Student: The target is a DnaA N-terminal domain-containing protein from Chloroflexota.

Target sequence: MEKKLPKIWNDLLLEIEDKFLKEVLSDIERVNIGNMISTDVRMTFKTNESFKLFNLSIRNENSRRVIEKLFVDTFGKDISIVVDPPNNLND

Starting binder sequence: SEKLVKKELKELEKENPKAAKFARRFIRRLKKRGLSKSATAAIGSFAISLLMEAVAQGLEFSDN

Predicted structure:
């Protein structure tokens, strides 16, 4: 029960129109969101495939703009996105 | 289409077998989630295009 993702993250997922991005960001195991002092949104992916695909999508200018707008609209300006691979990489 | 995805996977595997493995694992997950064949193909094809671009840029892929 406490393993559920934050409500704000579930709200973000509902706003995603891009089906690829929605599938990748739905494969998140844990999200740590900063408080009033910290601006980091730290995401841990469930699979290495989604982790790598997300990192590749932000290298694409059009995809990056979509991702950045989504995160700014959800979390506000000056947010830093930090991504981590899954903790159990040897499956 | 499914035929297009198969062709794209073969092309990707020729360039980088590990990247092709990533693509196949991702597509398998889409199928397990119950996405339609058309949605799976469209999303899979886009994922393959990102991986092809990464391979062309010299990015390495790990099995871990």
């Amino acid at each position: 029960m406490e393993k559920k993702l934050p409500k704000i993250w579930n709200d973000l997922l509902l706003e995603i129109e891009d089906k690829f991005l929605k599938e990748v960001l739905s494969d998140i195991e844990r999200v740590n969101i900063g408080n009033m002092i910290s601006t980091d949104v730290r995401m841990t992916f469930k699979t290495n495939e989604s982790f790598k695909l997300f990192n590749l999508s932000i290298r694409n200018e059009n995809s990056r703009r979509v991702i950045e707008k989504l995160f700014v609209d959800t979390f506000g300006k000056d947010i830093s996105i930090v991504v981590d691979p899954p903790n159990n990489l040897n499956d | 289409s499914e035929k297009l995805v198969k062709k794209e996977l073969k092309e990707l595997e020729k360039e980088n077998p590990k990247a092709a493995k990533f693509a196949r694992r991702f597509i398998r997950r889409l199928k397990k989630r119950g996405l339609s064949k058309s949605a799976t193909a469209a999303i899979g094809s886009f994922a393959i295009s990102l991986l092809m671009e990464a391979v062309a840029q010299g990015l390495e892929f790990s099995d871990n």

All structures and binding outcomes here are predicted by computation, with none measured in a laboratory.

What happens when binder Phe22 goes to Gln and Glu53 to Tyr?

Tutor: Phe22, in the binder's second helix, rests against target Asn48, Glu49 and Lys52, while Glu53, in the third, grazes target Asn60. The design greatly underperforms the starting sequence, our reference, in silico. No reliable bound arrangement emerges, so there are no contacts to show which mutation is responsible.

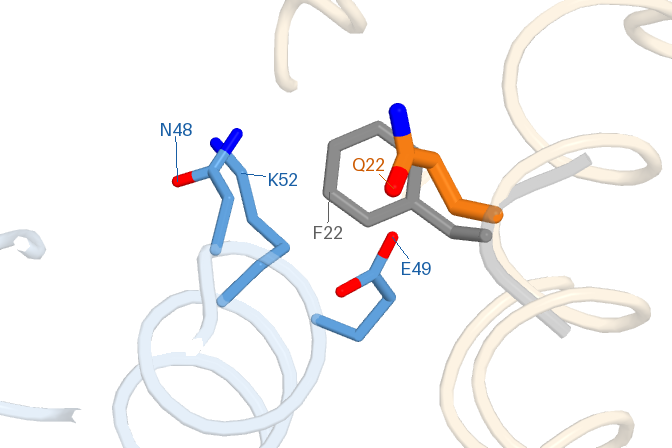
Phe22 to Gln is overlaid on the reference pose near target Asn48, Glu49 and Lys52, with the old side chain gray, the new one orange and target residues blue. In every panel, a dashed line is a polar contact in that particular model; the text counts only contacts that most of the models share.

Student: What about Ile43 to Trp?

Tutor: Ile43, in the third helix, lies against target Lys19 and Phe20. In silico, this design underperforms by a wide margin. The binder cannot be placed with confidence, perhaps because tryptophan's double ring is too bulky for this spot.

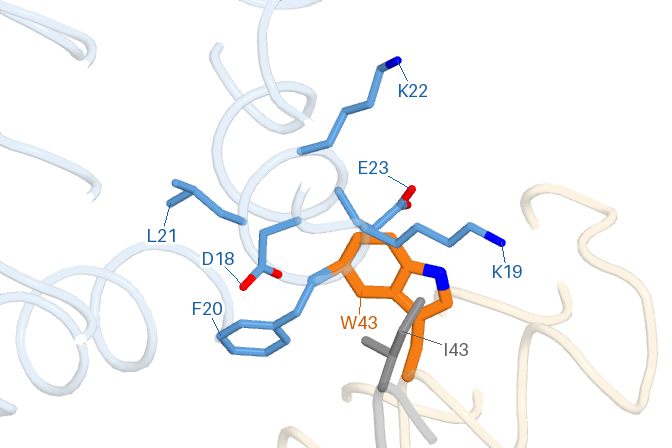
Ile43 to Trp is shown with target Lys19, Phe20 and Glu23.

Student: And Arg33 to Tyr with Glu60 to Trp?

Tutor: Arg33, in the second helix, forms a salt bridge with target Glu23, and the loop residue Glu60 brushes target Lys52. The pair underperforms badly in silico, leaving the binding arrangement uncertain. Tyrosine cannot supply arginine's positive charge, which may matter, but the tryptophan could also be responsible.

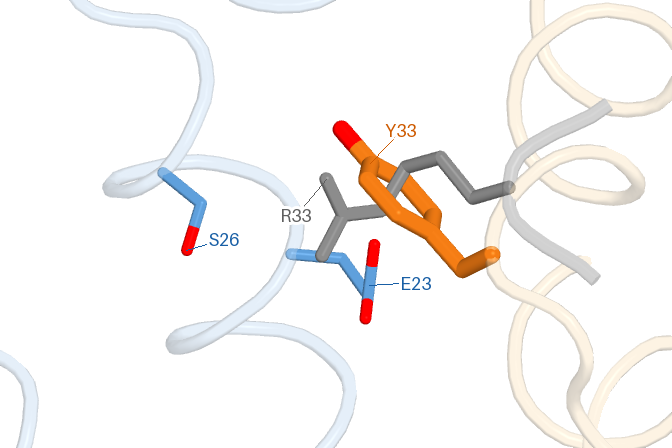
Arg33 to Tyr is overlaid on the reference pose beside target Glu23 and Ser26.

Student: How does Ile43 to Arg fare alongside Asn64 to Leu?

Tutor: Ile43 touches target Lys19 and Phe20, whereas Asn64, at the binder's end, has no steady partner. This design greatly underperforms in silico. Arg43 meets target Lys19 and Glu23 but leaves Phe20, and Leu64 reaches target Lys52 and Leu56. Binder Phe26, Leu35 and Ala54 also lose packing. A long, charged residue probably suits position 43 poorly, though its effect is not isolated.

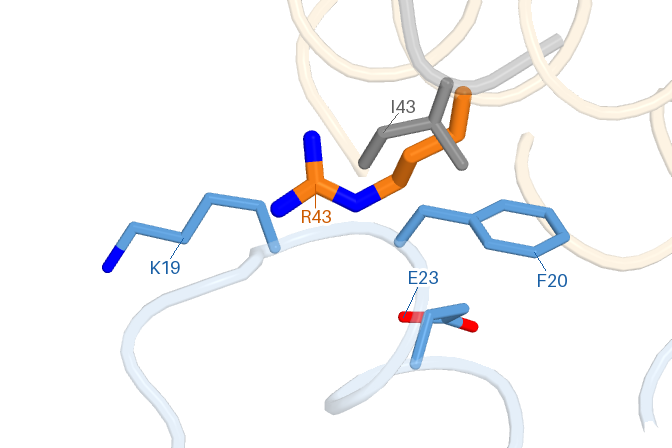
Ile43 to Arg appears with target Lys19, Phe20 and Glu23.

Student: What comes of Leu59 to Asp with Phe61 to Val?

Tutor: Both sit in the binder's terminal loop, Leu59 against target Arg59 and Phe61 against target Lys52. The design outperforms in silico and becomes the reference, carrying both mutations forward. Asp59 makes a salt bridge with target Arg59, while Val61 only skims Lys52. Elsewhere some packing is lost, and binder Arg29 gains a salt bridge to target Glu23. Pairing opposite charges at position 59 is a plausible benefit, but the two mutations cannot be separated here.

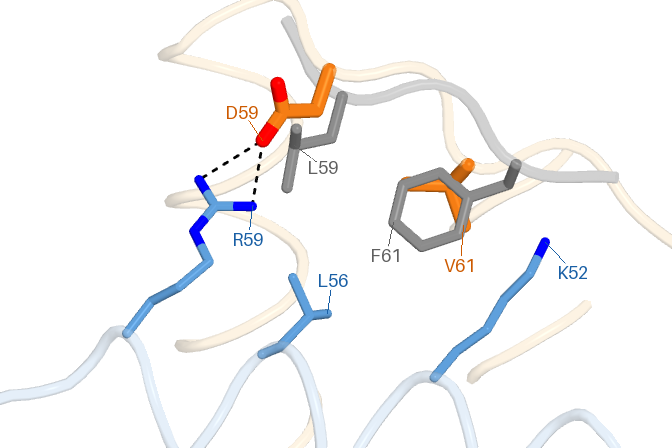
Leu59 to Asp and Phe61 to Val are shown with target Lys52, Leu56 and Arg59.

Student: What about Phe22 to Ile?

Tutor: In this reference, Phe22 contacts target Glu49, Lys52 and Leu53. Isoleucine outperforms it in silico and joins the reference. Ile22 retains the Glu49 and Lys52 contacts. Binder Phe26 and Leu35 regain target Val24 and Glu23, respectively, and binder Arg29 trades its Glu23 salt bridge for a hydrogen bond to that residue's backbone. Binder Arg25 loses its bridge to target Glu49. The smaller hydrophobic side chain may let the helix settle more comfortably.

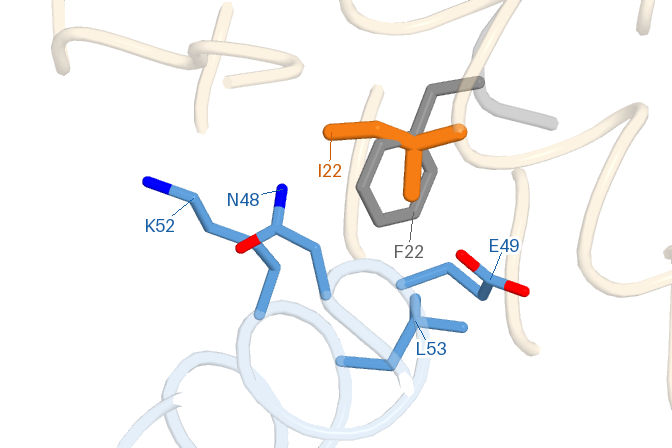
Phe22 to Ile appears among target Asn48, Glu49, Lys52 and Leu53.

Student: And Ile22 to Gln with Arg29 to Tyr?

Tutor: Ile22 touches target Glu49 and Lys52. Arg29, also in the second helix, pairs with target Asp27 and hydrogen-bonds to target Ser50 and the Glu23 backbone. In silico, the combination underperforms severely. Gln22 keeps only Lys52, while Tyr29 hydrogen-bonds to Asp27 and leans on target Thr47. A rigid, neutral ring may fit this acidic patch poorly, although the glutamine could contribute.

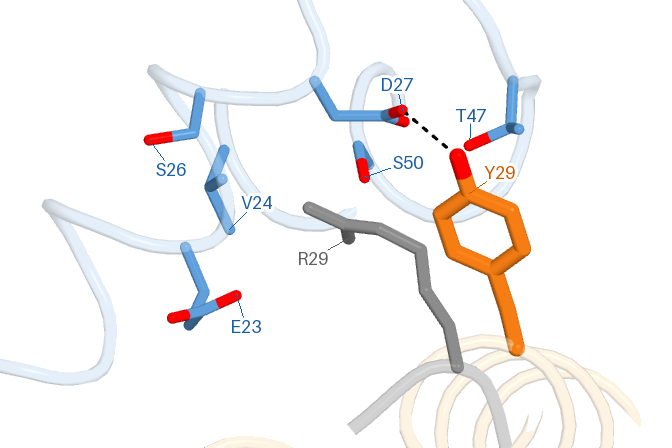
Arg29 to Tyr is shown with target Glu23, Asp27, Thr47 and Ser50.

Student: What does Asp59 to Glu do?

Tutor: Asp59 holds the salt bridge to target Arg59. The design matches the reference in silico, so aspartate stays. Glu59 makes the same bridge, suggesting that either length of acidic side chain serves.

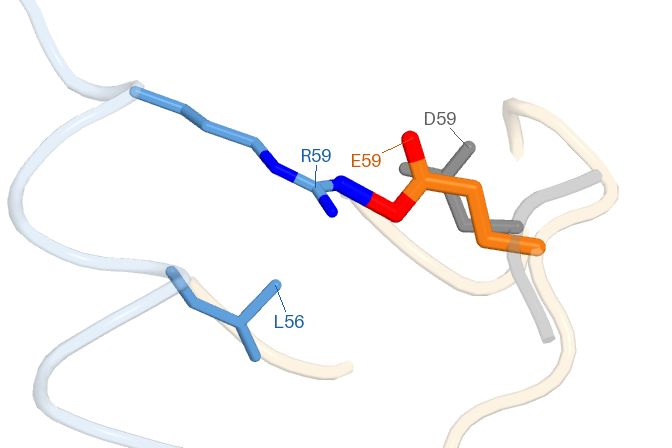
Asp59 to Glu appears beside target Leu56 and Arg59.

Student: And Leu35 to His?

Tutor: Leu35, in the loop between the second and third helices, rests on target Glu23. Performance is about level in silico, and the reference stands. His35 hydrogen-bonds to Glu23, while binder Arg29 swaps its backbone bond there for a salt bridge. These exchanges may roughly cancel.

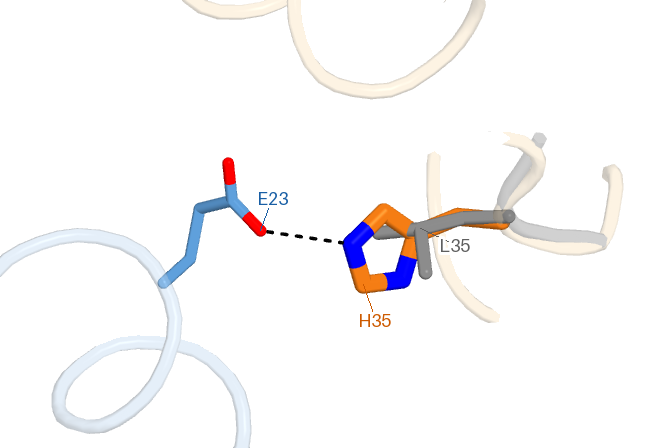
Leu35 to His is shown next to target Glu23.

Student: How about Ile43 to Ala with Val61 to Phe?

Tutor: Ile43 sits against target Lys19 and Phe20, and Val61 has no lasting target contact. This design outperforms in silico, and both mutations enter the reference. Ala43 keeps both neighbours, Phe61 restores packing against target Lys52, and binder Arg25 and Arg29 recover salt bridges to target Glu49 and Glu23. Alanine may allow a closer fit while the aromatic ring covers lysine's hydrocarbon stem, but neither earns the credit alone.

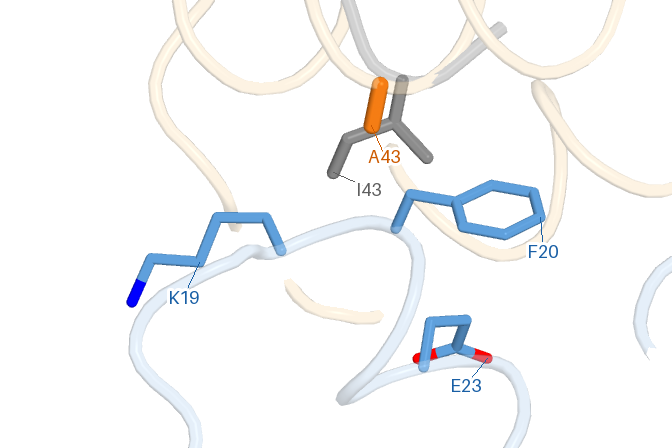
Ile43 to Ala appears with target Lys19, Phe20 and Glu23.

Student: What happens with Glu53 to Asp and Asp59 to Glu?

Tutor: Glu53 just reaches target Asn60, and Asp59 pairs with target Arg59. The result is comparable in silico, so neither mutation is kept. Asp53 has no steady partner, while Glu59 bridges both target Lys52 and Arg59. The added salt bridge brings no evident predicted gain, perhaps because water competes for exposed charges.

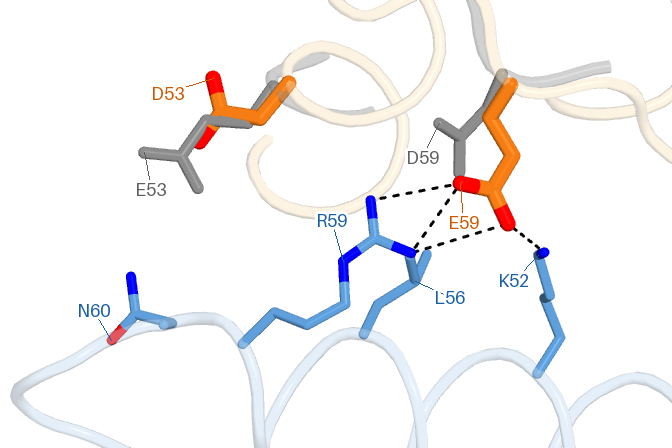
Asp59 to Glu and Glu53 to Asp are shown with target Lys52, Arg59 and Asn60.

Student: And Ile22 to Gln with Phe46 to Arg?

Tutor: Ile22 now touches target Glu49 and Leu53, and Phe46, in the third helix, meets target Phe20. The design roughly ties in silico, leaving the reference unchanged. Gln22 keeps Glu49, while Arg46 still lies against Phe20 and hydrogen-bonds to target Ser63. Arginine's long stem may stand in for the ring. Glutamine at 22 is tolerated here, which cautions against blaming it alone for the earlier losses.

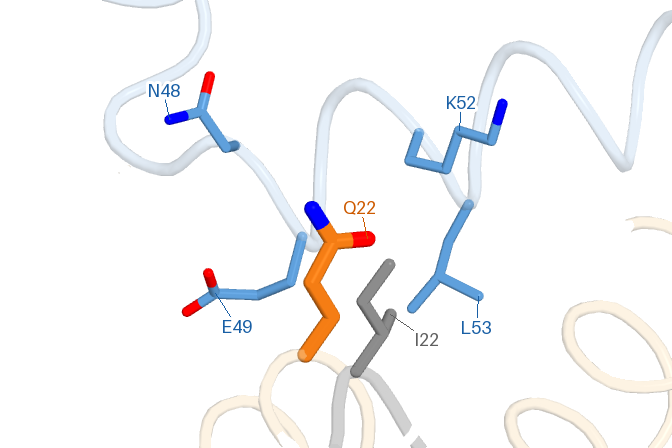
Ile22 to Gln appears among target Asn48, Glu49, Lys52 and Leu53.

Student: What about Arg29 to His with Phe61 to Asp?

Tutor: Arg29 bridges target Glu23 and Asp27 and hydrogen-bonds to target Thr47, Ser50 and the Glu23 backbone. Phe61 covers target Lys52. In silico, the design underperforms heavily. His29 retains only Asp27, through packing and a hydrogen bond, and Asp61 finds no stable partner. Shrinking the polar network, removing the aromatic packing, or both could explain the drop.

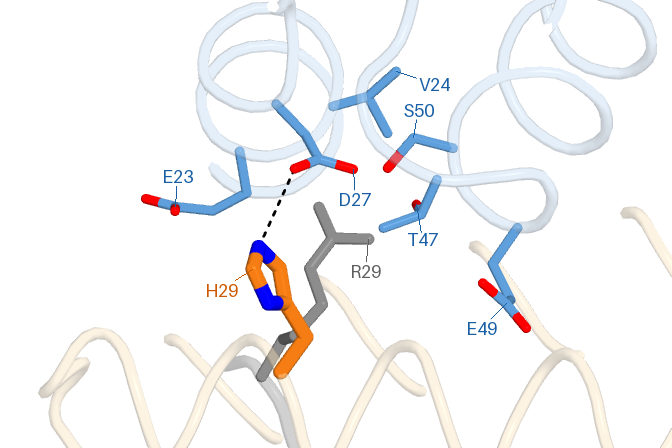
Arg29 to His is shown with target Glu23, Asp27, Thr47 and Ser50.

Student: And Arg29 to Asn with Glu53 to Asn?

Tutor: Arg29 holds that same network, and Glu53 lightly touches target Asn60. This design performs on a par in silico, and the reference stays. Asn29 merely grazes target Thr47 and Glu49, and Asn53 has no steady contact. Binder Arg33 gains a hydrogen bond to the target's Glu23 backbone, but the contacts do not really explain why losing so much costs so little. The arginine's network is apparently dispensable here.

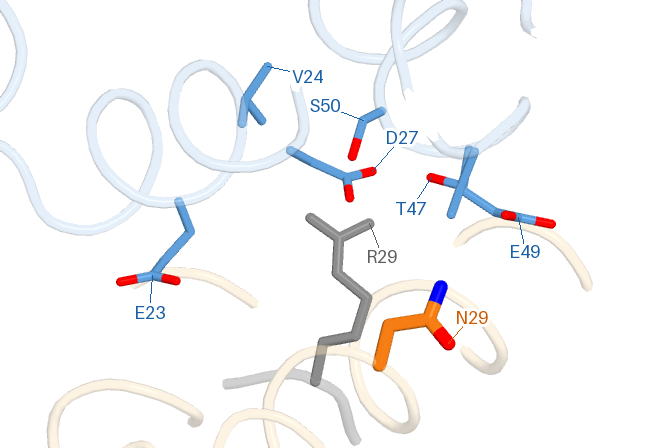
Arg29 to Asn appears with target Glu23, Asp27, Thr47 and Glu49.

Student: How does Ile22 to Phe fare with Arg29 to Lys?

Tutor: Ile22 contacts target Glu49 and Leu53, while Arg29 spans the acidic patch. The design is about even in silico and is not carried forward. Phe22 meets target Asn48, Glu49 and Lys52. Lys29 bridges target Asp27 and Glu49 and keeps the hydrogen bonds to Thr47 and Ser50. Lysine seems a workable substitute, and isoleucine's earlier advantage may depend on its surroundings or be offset here.

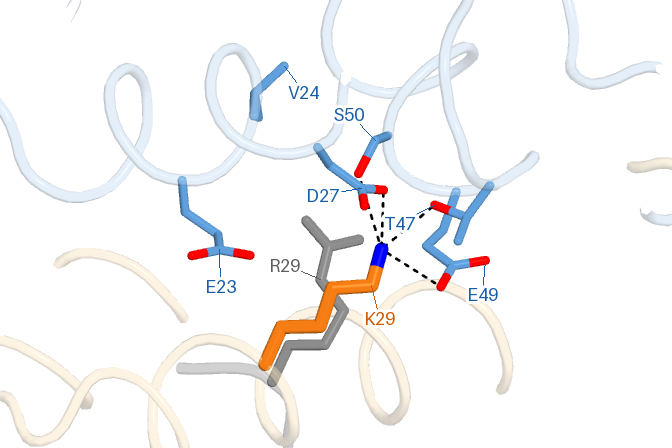
Arg29 to Lys is shown with target Asp27, Thr47, Glu49 and Ser50.

Student: What does Phe46 to Tyr do?

Tutor: Phe46 lies against target Phe20. There is little change in silico, so phenylalanine remains. Tyr46 keeps that contact and hydrogen-bonds to target Ser63, while binder Leu50 loses target Ser57 and Asn60. The gain and losses may balance.

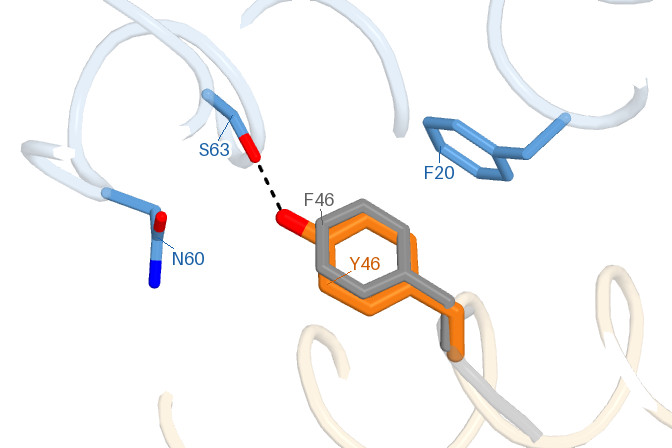
Phe46 to Tyr appears beside target Phe20, Asn60 and Ser63.

Student: And Ala47 to Gly with Leu51 to Phe?

Tutor: Both are in the third helix, Ala47 against target Phe20 and Leu53, and Leu51 against target Leu53 and Leu56. The design greatly underperforms in silico. Gly47 scarcely reaches its neighbours, Phe51 keeps the leucine's partners, and binder Leu50 loses target Ser57. Glycine may leave a gap and loosen the helix, or the larger ring may crowd the surface.

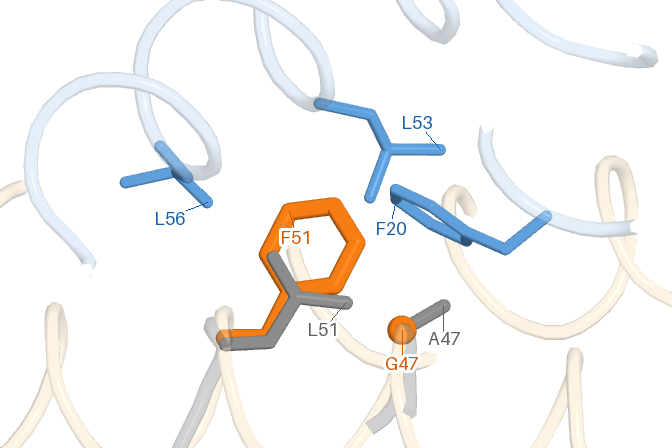
Leu51 to Phe and Ala47 to Gly are shown with target Phe20, Leu53 and Leu56.

Student: Which design ranks best overall?

Tutor: The reference carrying Phe22 to Ile, Ile43 to Ala and Leu59 to Asp, with Phe61 as it is at the start. It greatly outperforms the starting design in silico, and its interface is predicted with confidence.

Final binder sequence: SEKLVKKELKELEKENPKAAKIARRFIRRLKKRGLSKSATAAAGSFAISLLMEAVAQGDEFSDN

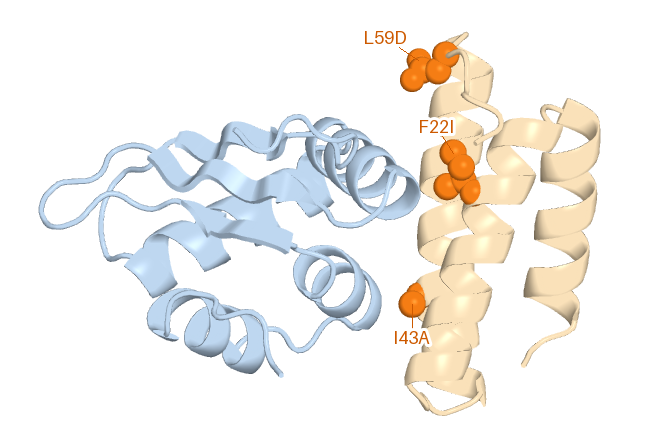
The whole complex shows the target in pale blue and the binder in pale orange, with side chains that differ from the start as orange spheres.

Student: So what does this target want from a binder?

Tutor: The predictions favor a hydrophobic face, made of binder Phe26, Ala43, Phe46, Ala47, Leu50, Leu51 and Ala54, over target Phe20, Leu53 and Leu56. They lean toward a small residue at binder position 43 and isoleucine at 22, while 46 also accepts tyrosine and, in one pairing, arginine.

Around that face, they favor complementary charges: binder Arg25, Arg29 and Arg33 toward target Glu49, Asp27 and Glu23, and aspartate or glutamate at binder position 59 toward target Arg59. Binder Phe61 adds packing against target Lys52. Position 29 has some freedom, since designs with lysine or asparagine there hold level.

They argue against tryptophan at 43. With less certainty, because the mutations come in pairs, they also disfavor arginine at 43, tyrosine or histidine at 29, tyrosine at 33 or 53, tryptophan at 60, aspartate at 61, and glycine at 47 with phenylalanine at 51. An extra hydrogen bond or salt bridge does not by itself ensure stronger predicted binding.